# Fitting a minibinder to interleukin-36 beta

The binder covers a patch of interleukin-36 beta where strands meet loops. Arginines and other polar side chains mingle here with nonpolar ones, all facing the second and third helices of a 92-residue minibinder.

Target sequence: MNPQREAAPKSYAIRDSRQMVWVLSGNSLIAAPLSRSIKPVTLHLIACRDTEFSDKEKGNMVYLGIKGKDLCLFCAEIQGKPTLQLKEKNIMDLYVEKKAQKPFLFFHNKEGSTSVFQSVSYPGWFIATSTTSGQPIFLTKERGITNNTNFYLDSVE

Starting binder: GLSPELRESARSLLAIAREAAQSPEEFLQNYDPIMSGIFVLALKVEDFEFHDRLVELRRRAQEAADRLRAGGSADPYYRFQREFIEALERAL

Predicted starting complex, target first:
């Protein structure tokens, strides 16, 4: 470990409990089974240093990005509904900002060996995958049987 | 052949299969690390046949775990373990 490299995002492979991986398709992320024709994203994760929106019971605040792209996960309303989007943004630019950029923030909490991501802008709304392959990854307030909100993150350095 | 890094990863998985997941109960206790190990290896392996084998092994592991959790037969688990060990040994 080089002590002069203090801040870099952690890199993870990500999958849900049905073994779906995240895939960049156009301007959105979709969930699909792993196969040779699929190029799963590597997720970048870095902690937010500003504590303005902290909530210890909901987990640590993080920014989420796509390795190799200047794209970050972002939450905003479309027609009154909280919606997961991808915005052109360098994750390190978010990290170095003095003030937290709330629409880019997620609470990262652990549930057993899995990670759960809740929108800081829209409490109660979680990143989820559908049980149907090839569907966009989305935000939901209904955690459970039809929406998978629990993800395995595996370090891939 | 596998790169030295991937050989080490495969060797570690083989040790788990032989030493820490020798029964259906131990398999379930170690299910998450096993699935993660196979998944990460599959992402890095360049050999198409080994990659496809790893993807299939993950599917079979999930089936075996589902059957065990439902109180069903351990036969899918024993089949998975045999094939898992065999695949890793052939790659090493």
């Amino acid at each position: 470990m080089n002590p002069q490299r203090e801040a870099a995002p952690k890199s993870y492979a990500i999958r849900d409990s049905r073994q779906m991986v995240w895939v960049l398709s156009g301007n959105s992320l979709i969930a699909a089974p792993l196969s040779r024709s699929i190029k799963p994203v590597t997720l970048h994760l870095i902690a937010c240093r500003d504590t303005e929106f902290s909530d210890k019971e909901k987990g640590n605040m993080v920014y989420l990005g796509i390795k190799g792209k200047d794209l970050c996960l972002f939450c905003a309303e479309i027609q009154g509904k909280p919606t997961l989007q991808l915005k052109e943004k360098n994750i390190m630019d978010l990290y170095v900002e003095k003030k937290a950029q709330k629409p880019f923030l997620f609470f990262h909490n652990k549930e057993g060996s899995t990670s759960v991501f809740q929108s800081v802008s829209y409490p109660g709304w979680f990143i989820a995958t559908s049980t149907t392959s090839g569907q966009p990854i989305f935000l939901t307030k209904e955690r459970g049987i039809t929406n998978n909100t629990n993800f395995y993150l595996d370090s891939v350095e | 052949g596998l790169s030295p890094e991937l050989r080490e990863s495969a060797r570690s998985l083989l040790a788990i299969a032989r030493e820490a997941a020798q029964s259906p109960e131990e398999f379930l206790q170690n299910y998450d690390p096993i699935m993660s190990g196979i998944f990460v290896l599959a992402l890095k392996v360049e050999d198409f046949e080994f990659h496809d084998r790893l993807v299939e092994l993950r599917r079979r592991a999930q089936e075996a775990a589902d059957r065990l959790r439902a109180g069903g037969s351990a036969d899918p688990y024993y089949r998975f373990q045999r094939e898992f060990i065999e695949a890793l040994e052939r790659a090493l």

On the binder's helix 2, F39 lies against target residues A13, R15, V21 and L34, while D32 and S36 make hydrogen bonds. Helix 3 runs past the target's Q19, L34 and R36.

Every structure and outcome here is computed, with no experimental check. Each candidate carries one or two substitutions in the parent, the best design so far.

## R58→S

Does R58→S reduce binding to the target?

Prediction: No, it increases it greatly.

On helix 3, R58 hydrogen-bonds to the target's Q19 but sits near its R15, another positive charge. Serine makes no steady contact, and the binder's L43 gains packing against target L34. Relief from charge repulsion probably outweighs the lost bond. This candidate becomes the parent.

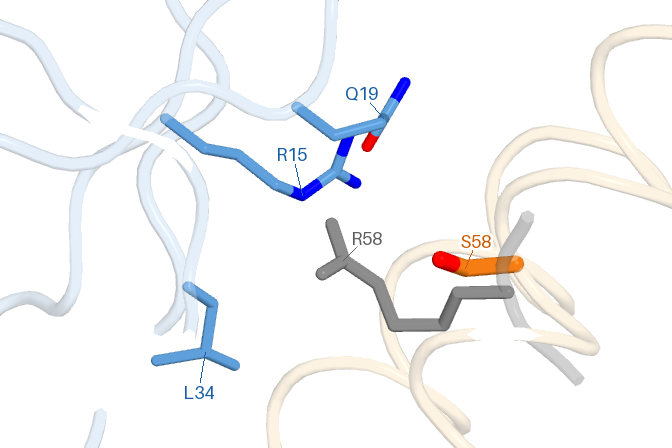
R58→S near target R15, Q19 and L34, with the old side chain gray, the new one orange and target residues blue. Only one of the repeated predictions is pictured each time, with dashes for its possible hydrogen bonds; the text counts only contacts that most of the models share.

## M35→Q and R59→Y

Is the variant with M35→Q and R59→Y going to bind worse?

Prediction: No, better.

On helix 2, glutamine only grazes target Q19, where methionine packed. On helix 3, tyrosine lies against Q19, where arginine had no steady contact. The binder's F39 reaches target I14, its Q62 trades a backbone bond to target S17 for packing on R18, and its D66 forms a salt bridge with R18. Both substitutions carry forward, their contributions unseparated.

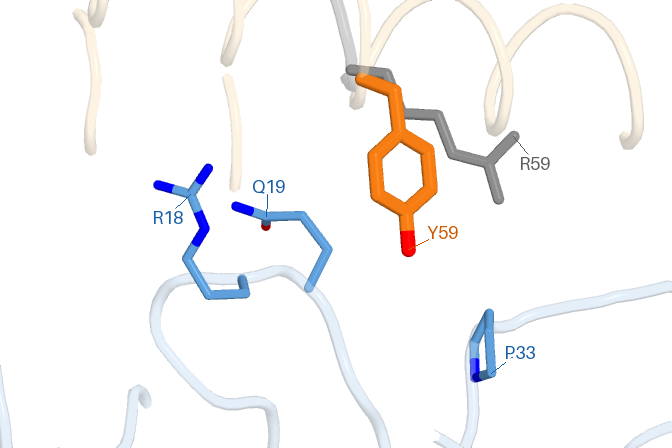
R59→Y with target R18, Q19 and P33.

## L43→A

Could L43→A cost the binder some of its grip?

Prediction: Yes, the grip loosens sharply.

From helix 2, leucine rests on target L34 and P40. With alanine, the binder cannot be placed with confidence. A methyl group is probably too short to cover this nonpolar spot, and L43 stays.

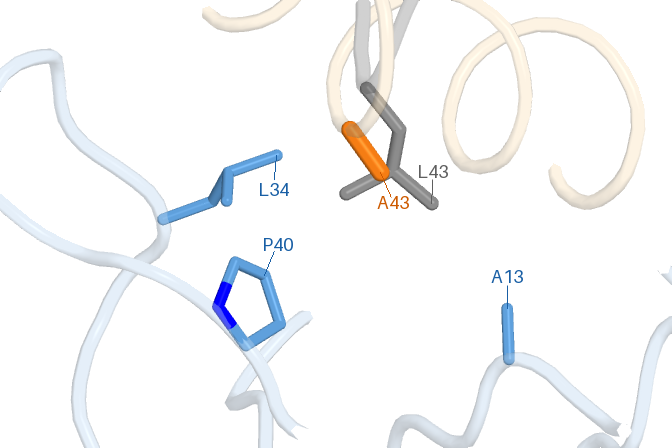
L43→A with target A13, L34 and P40.

## Y31→F and V55→I

Do Y31→F and V55→I reduce binding?

Prediction: Yes, substantially.

Position 31 on helix 2 loses its hydroxyl and its faint contact with target Q19. Isoleucine on helix 3 meets target L34 just as valine does, while the binder's Q62 slips off target R18. These small changes do not explain so large a drop. The parent stands.

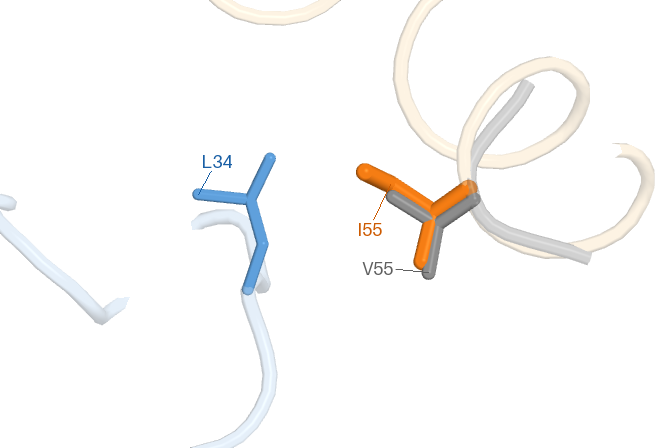
V55→I beside target L34.

## Q35→R and F48→Q

Is the variant with Q35→R and F48→Q going to bind worse?

Prediction: Yes, worse.

R35 forms a salt bridge with target D154 and bonds to the backbone of R15, but brings positive charge near R15. Q48, on helix 3, adds a hydrogen bond to target R36, and S58 gains bonds too. However, the binder's D32 loses target Y152, and its S36 loses R15. The new bonds may not repay that disruption, and neither substitution is kept.

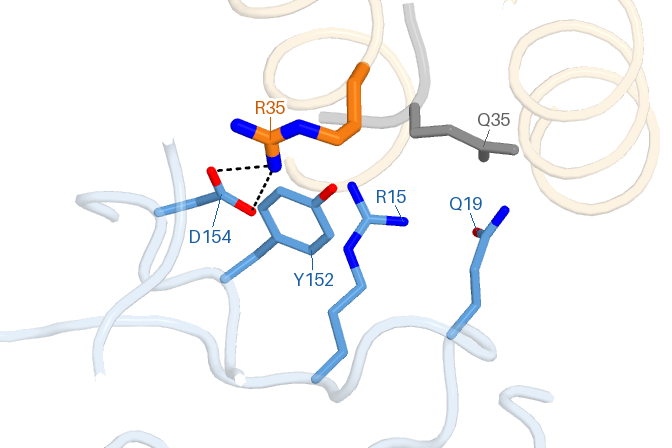
Q35→R among target R15, Q19, Y152 and D154.

## Q35→A and Y59→R

Could Q35→A and Y59→R weaken the binder's hold?

Prediction: Yes, it weakens greatly.

Alanine only brushes target R15, and arginine gives up tyrosine's packing on Q19. The contacts with target I14 and R18 that arrived alongside Y59 disappear. This suggests that tyrosine supports them, although alanine may share the blame. Both substitutions are dropped.

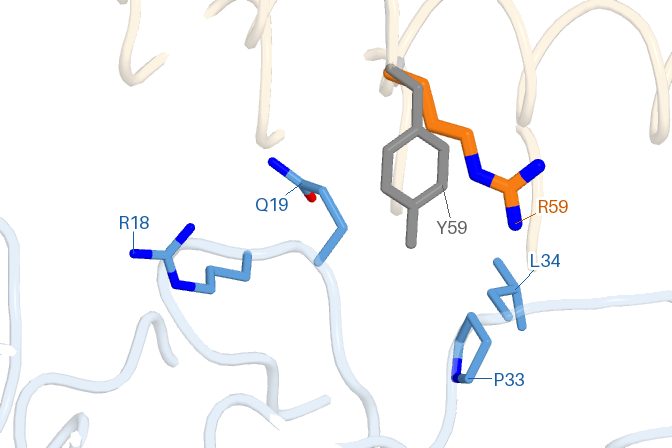
Y59→R with target R18, Q19, P33 and L34.

## D52→S and Q62→E

Do D52→S and Q62→E reduce binding?

Prediction: No, binding holds about level.

Along helix 3, serine surrenders aspartate's salt bridge with target R36, while glutamate adds one with R18 and retains the bond to Q19. The changes may cancel, or both may matter little. The parent is unchanged.

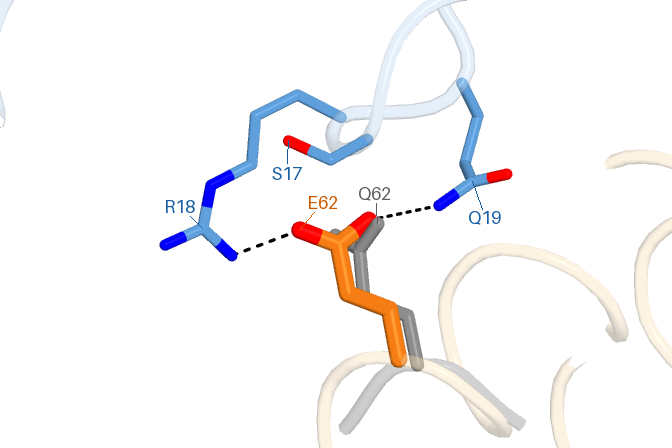
Q62→E with target S17, R18 and Q19.

## Q35→Y and D52→Y

Is the variant with Q35→Y and D52→Y going to bind worse?

Prediction: Yes, much worse.

Y35 presses against target R15 and Q19, hydrogen-bonding to the latter. Y52 touches target R36 but cannot pair with its charge. Elsewhere, the binder loses its bond to target Y152 and its packing on I14 and S35. The rings may shift the helices, and neither is kept.

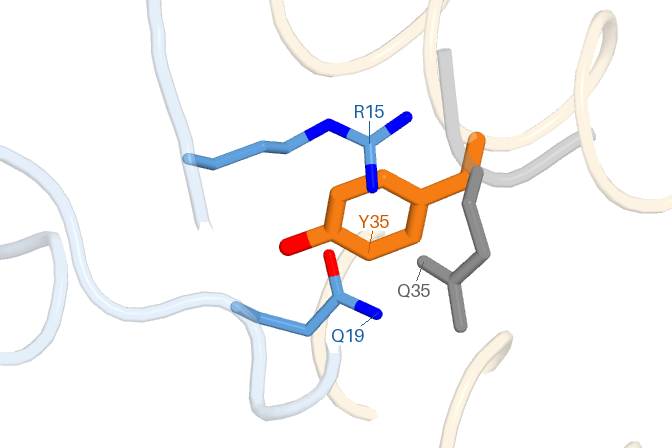
Q35→Y beside target R15 and Q19.

## F48→L and Q62→L

Could F48→L and Q62→L cost the binder some grip?

Prediction: No, the grip tightens.

The leucines preserve packing on target R36 and R18, respectively, plausibly because arginine's hydrocarbon stem suits a nonpolar partner. Position 62 loses its hydrogen bond to target Q19, but the binder's Q35 and S58 now bond there. Neither leucine is tested alone, and both enter the parent.

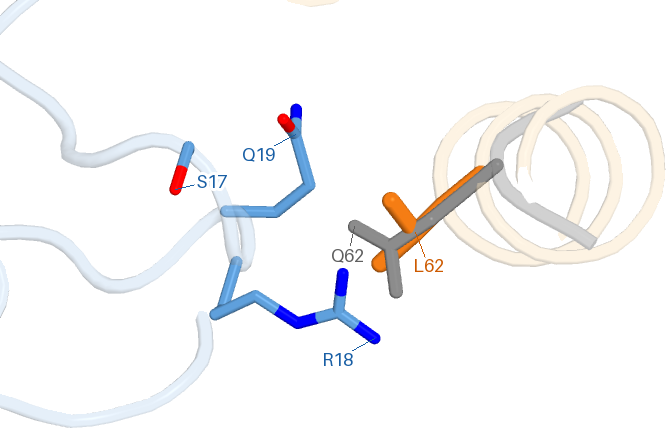
Q62→L with target S17, R18 and Q19.

## Q35→Y

Does Q35→Y alone reduce binding?

Prediction: Yes, by a wide margin.

Like glutamine, tyrosine hydrogen-bonds to target Q19, and it adds packing on R15 and Q19. Yet the binder's F39 again leaves target I14, and S58 loses its bond to Q19. The ring appears to gain contacts at its neighbors' expense, so Q35 stays.

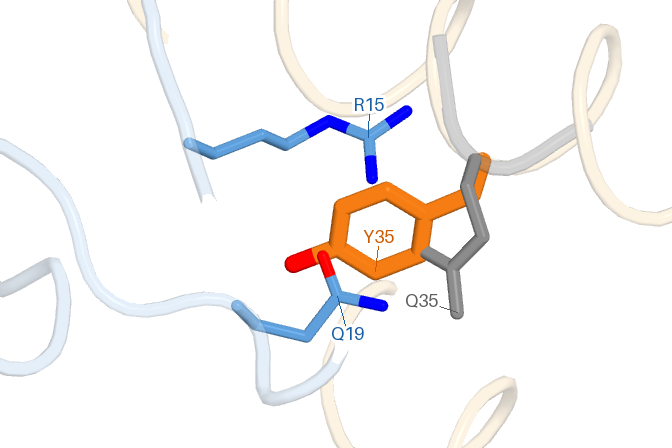
Q35→Y next to target R15 and Q19.

## H51→S

Is the H51→S variant going to bind worse?

Prediction: Yes, worse.

Histidine on helix 3 lies against the target loop at S35 and R36. Serine makes no steady contact, presumably because it cannot reach. H51 remains.

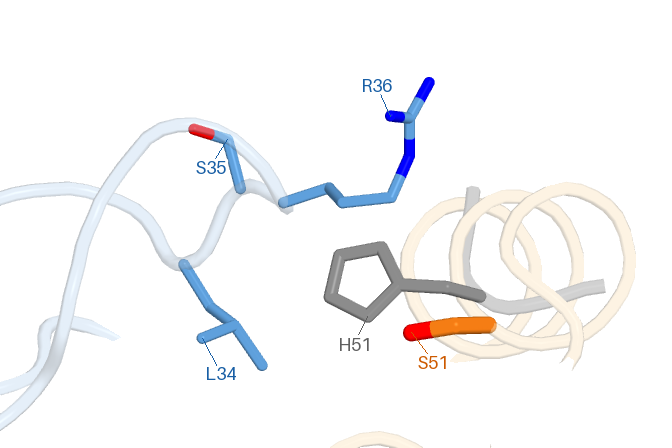
H51→S with target L34, S35 and R36.

## F39→L and L62→D

Could F39→L and L62→D loosen the binder's grip?

Prediction: Yes, severely.

In the parent, F39 spans target A13, I14, R15, V21 and L34, while L62 rests on R18. The variant has no reliable modelled placement. Losing the broad ring is the likelier cause, since position 62 tolerated acidic glutamate earlier, but the pair leaves this unproven. Both are discarded.

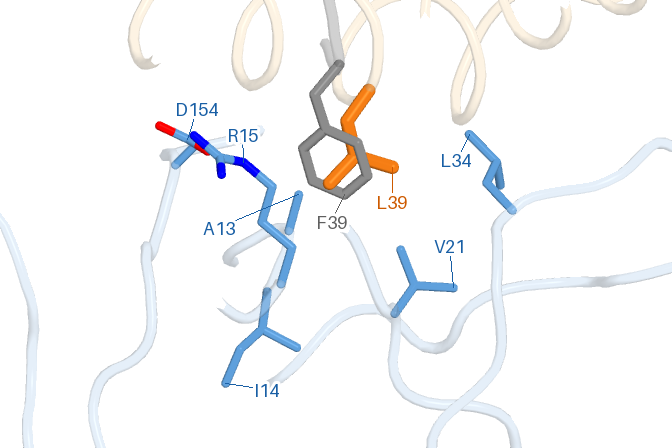
F39→L with target A13, I14, R15, V21, L34 and D154.

## A42→V

Does A42→V reduce binding?

Prediction: Yes, it reduces it.

Alanine on helix 2 just skims target L34. Valine packs against it, but the binder's L43 loses L34, V40 loses target D154, and H51 loses target S35. The extra bulk may prop the surfaces apart, so A42 stays.

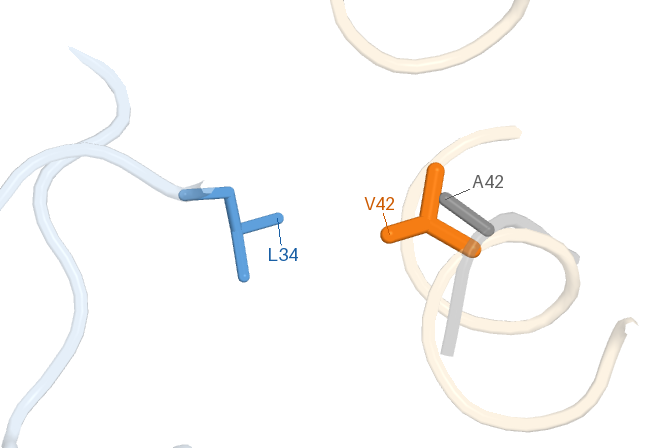
A42→V beside target L34.

## L48→V and V55→L

Is the variant with L48→V and V55→L going to bind worse?

Prediction: Yes, worse.

Position 48 still meets target R36, and position 55 still meets L34, but the binder's H51 loses target S35. As with isoleucine earlier, a larger residue at 55 may fit poorly, though neither is tested alone. The parent stands.

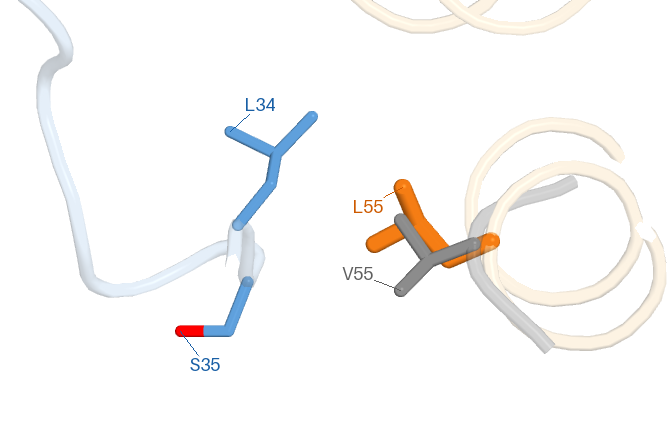
V55→L with target L34 and S35.

## Q35→M and L48→D

Could Q35→M and L48→D cost the binder some grip?

Prediction: Yes, the grip loosens.

Methionine packs on target Q19 in place of glutamine's hydrogen bond. Aspartate adds a salt bridge with target R36, which the binder's D52 already pairs with. Losing the bond, or placing two acids close together, may outweigh that gain. Neither is adopted.

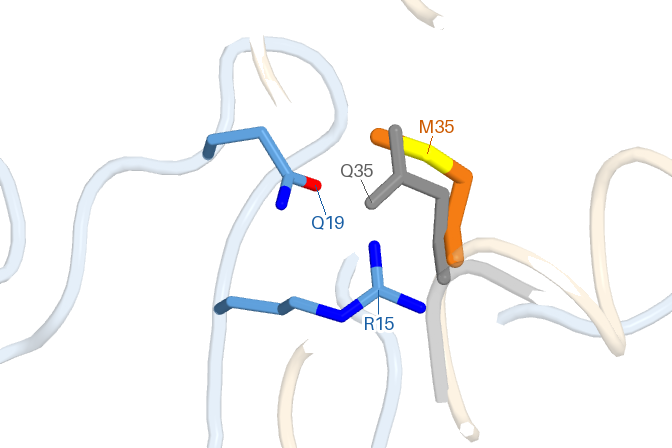
Q35→M beside target R15 and Q19.

## What this target wants

The best design combines M35→Q, F48→L, R58→S, R59→Y and Q62→L. It is predicted to bind far better than the start, with a confidently modelled interface.

Final binder: GLSPELRESARSLLAIAREAAQSPEEFLQNYDPIQSGIFVLALKVEDLEFHDRLVELSYRALEAADRLRAGGSADPYYRFQREFIEALERAL

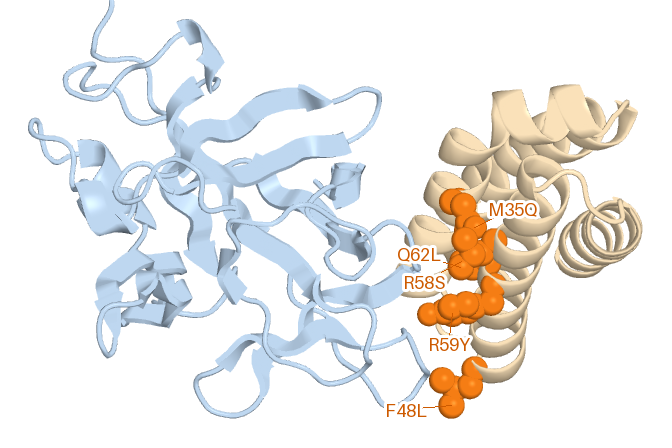
The final complex, with the target pale blue, the binder pale orange and side chains that differ from the start as orange spheres.

The predictions favor a nonpolar center around target L34: leucine at binder position 43, a small alanine at 42, and probably phenylalanine at 39 and valine at 55. Along the target's S35 and R36, they favor histidine at 51, with leucine at 48 and aspartate at 52 alongside.

Around target Q19, the preferred set is glutamine at 35, serine at 58 and tyrosine at 59. The binder's L62 and D66 meet target R18, while its D32 and S36 hydrogen-bond to the edge formed by target R15, S113, Y152 and D154.

The predictions argue against positive charge near target R15, shortening L43 or H51, and adding bulk such as valine at 42 or tyrosine at 35. On this surface, an extra contact often comes with the loss of ones already in place.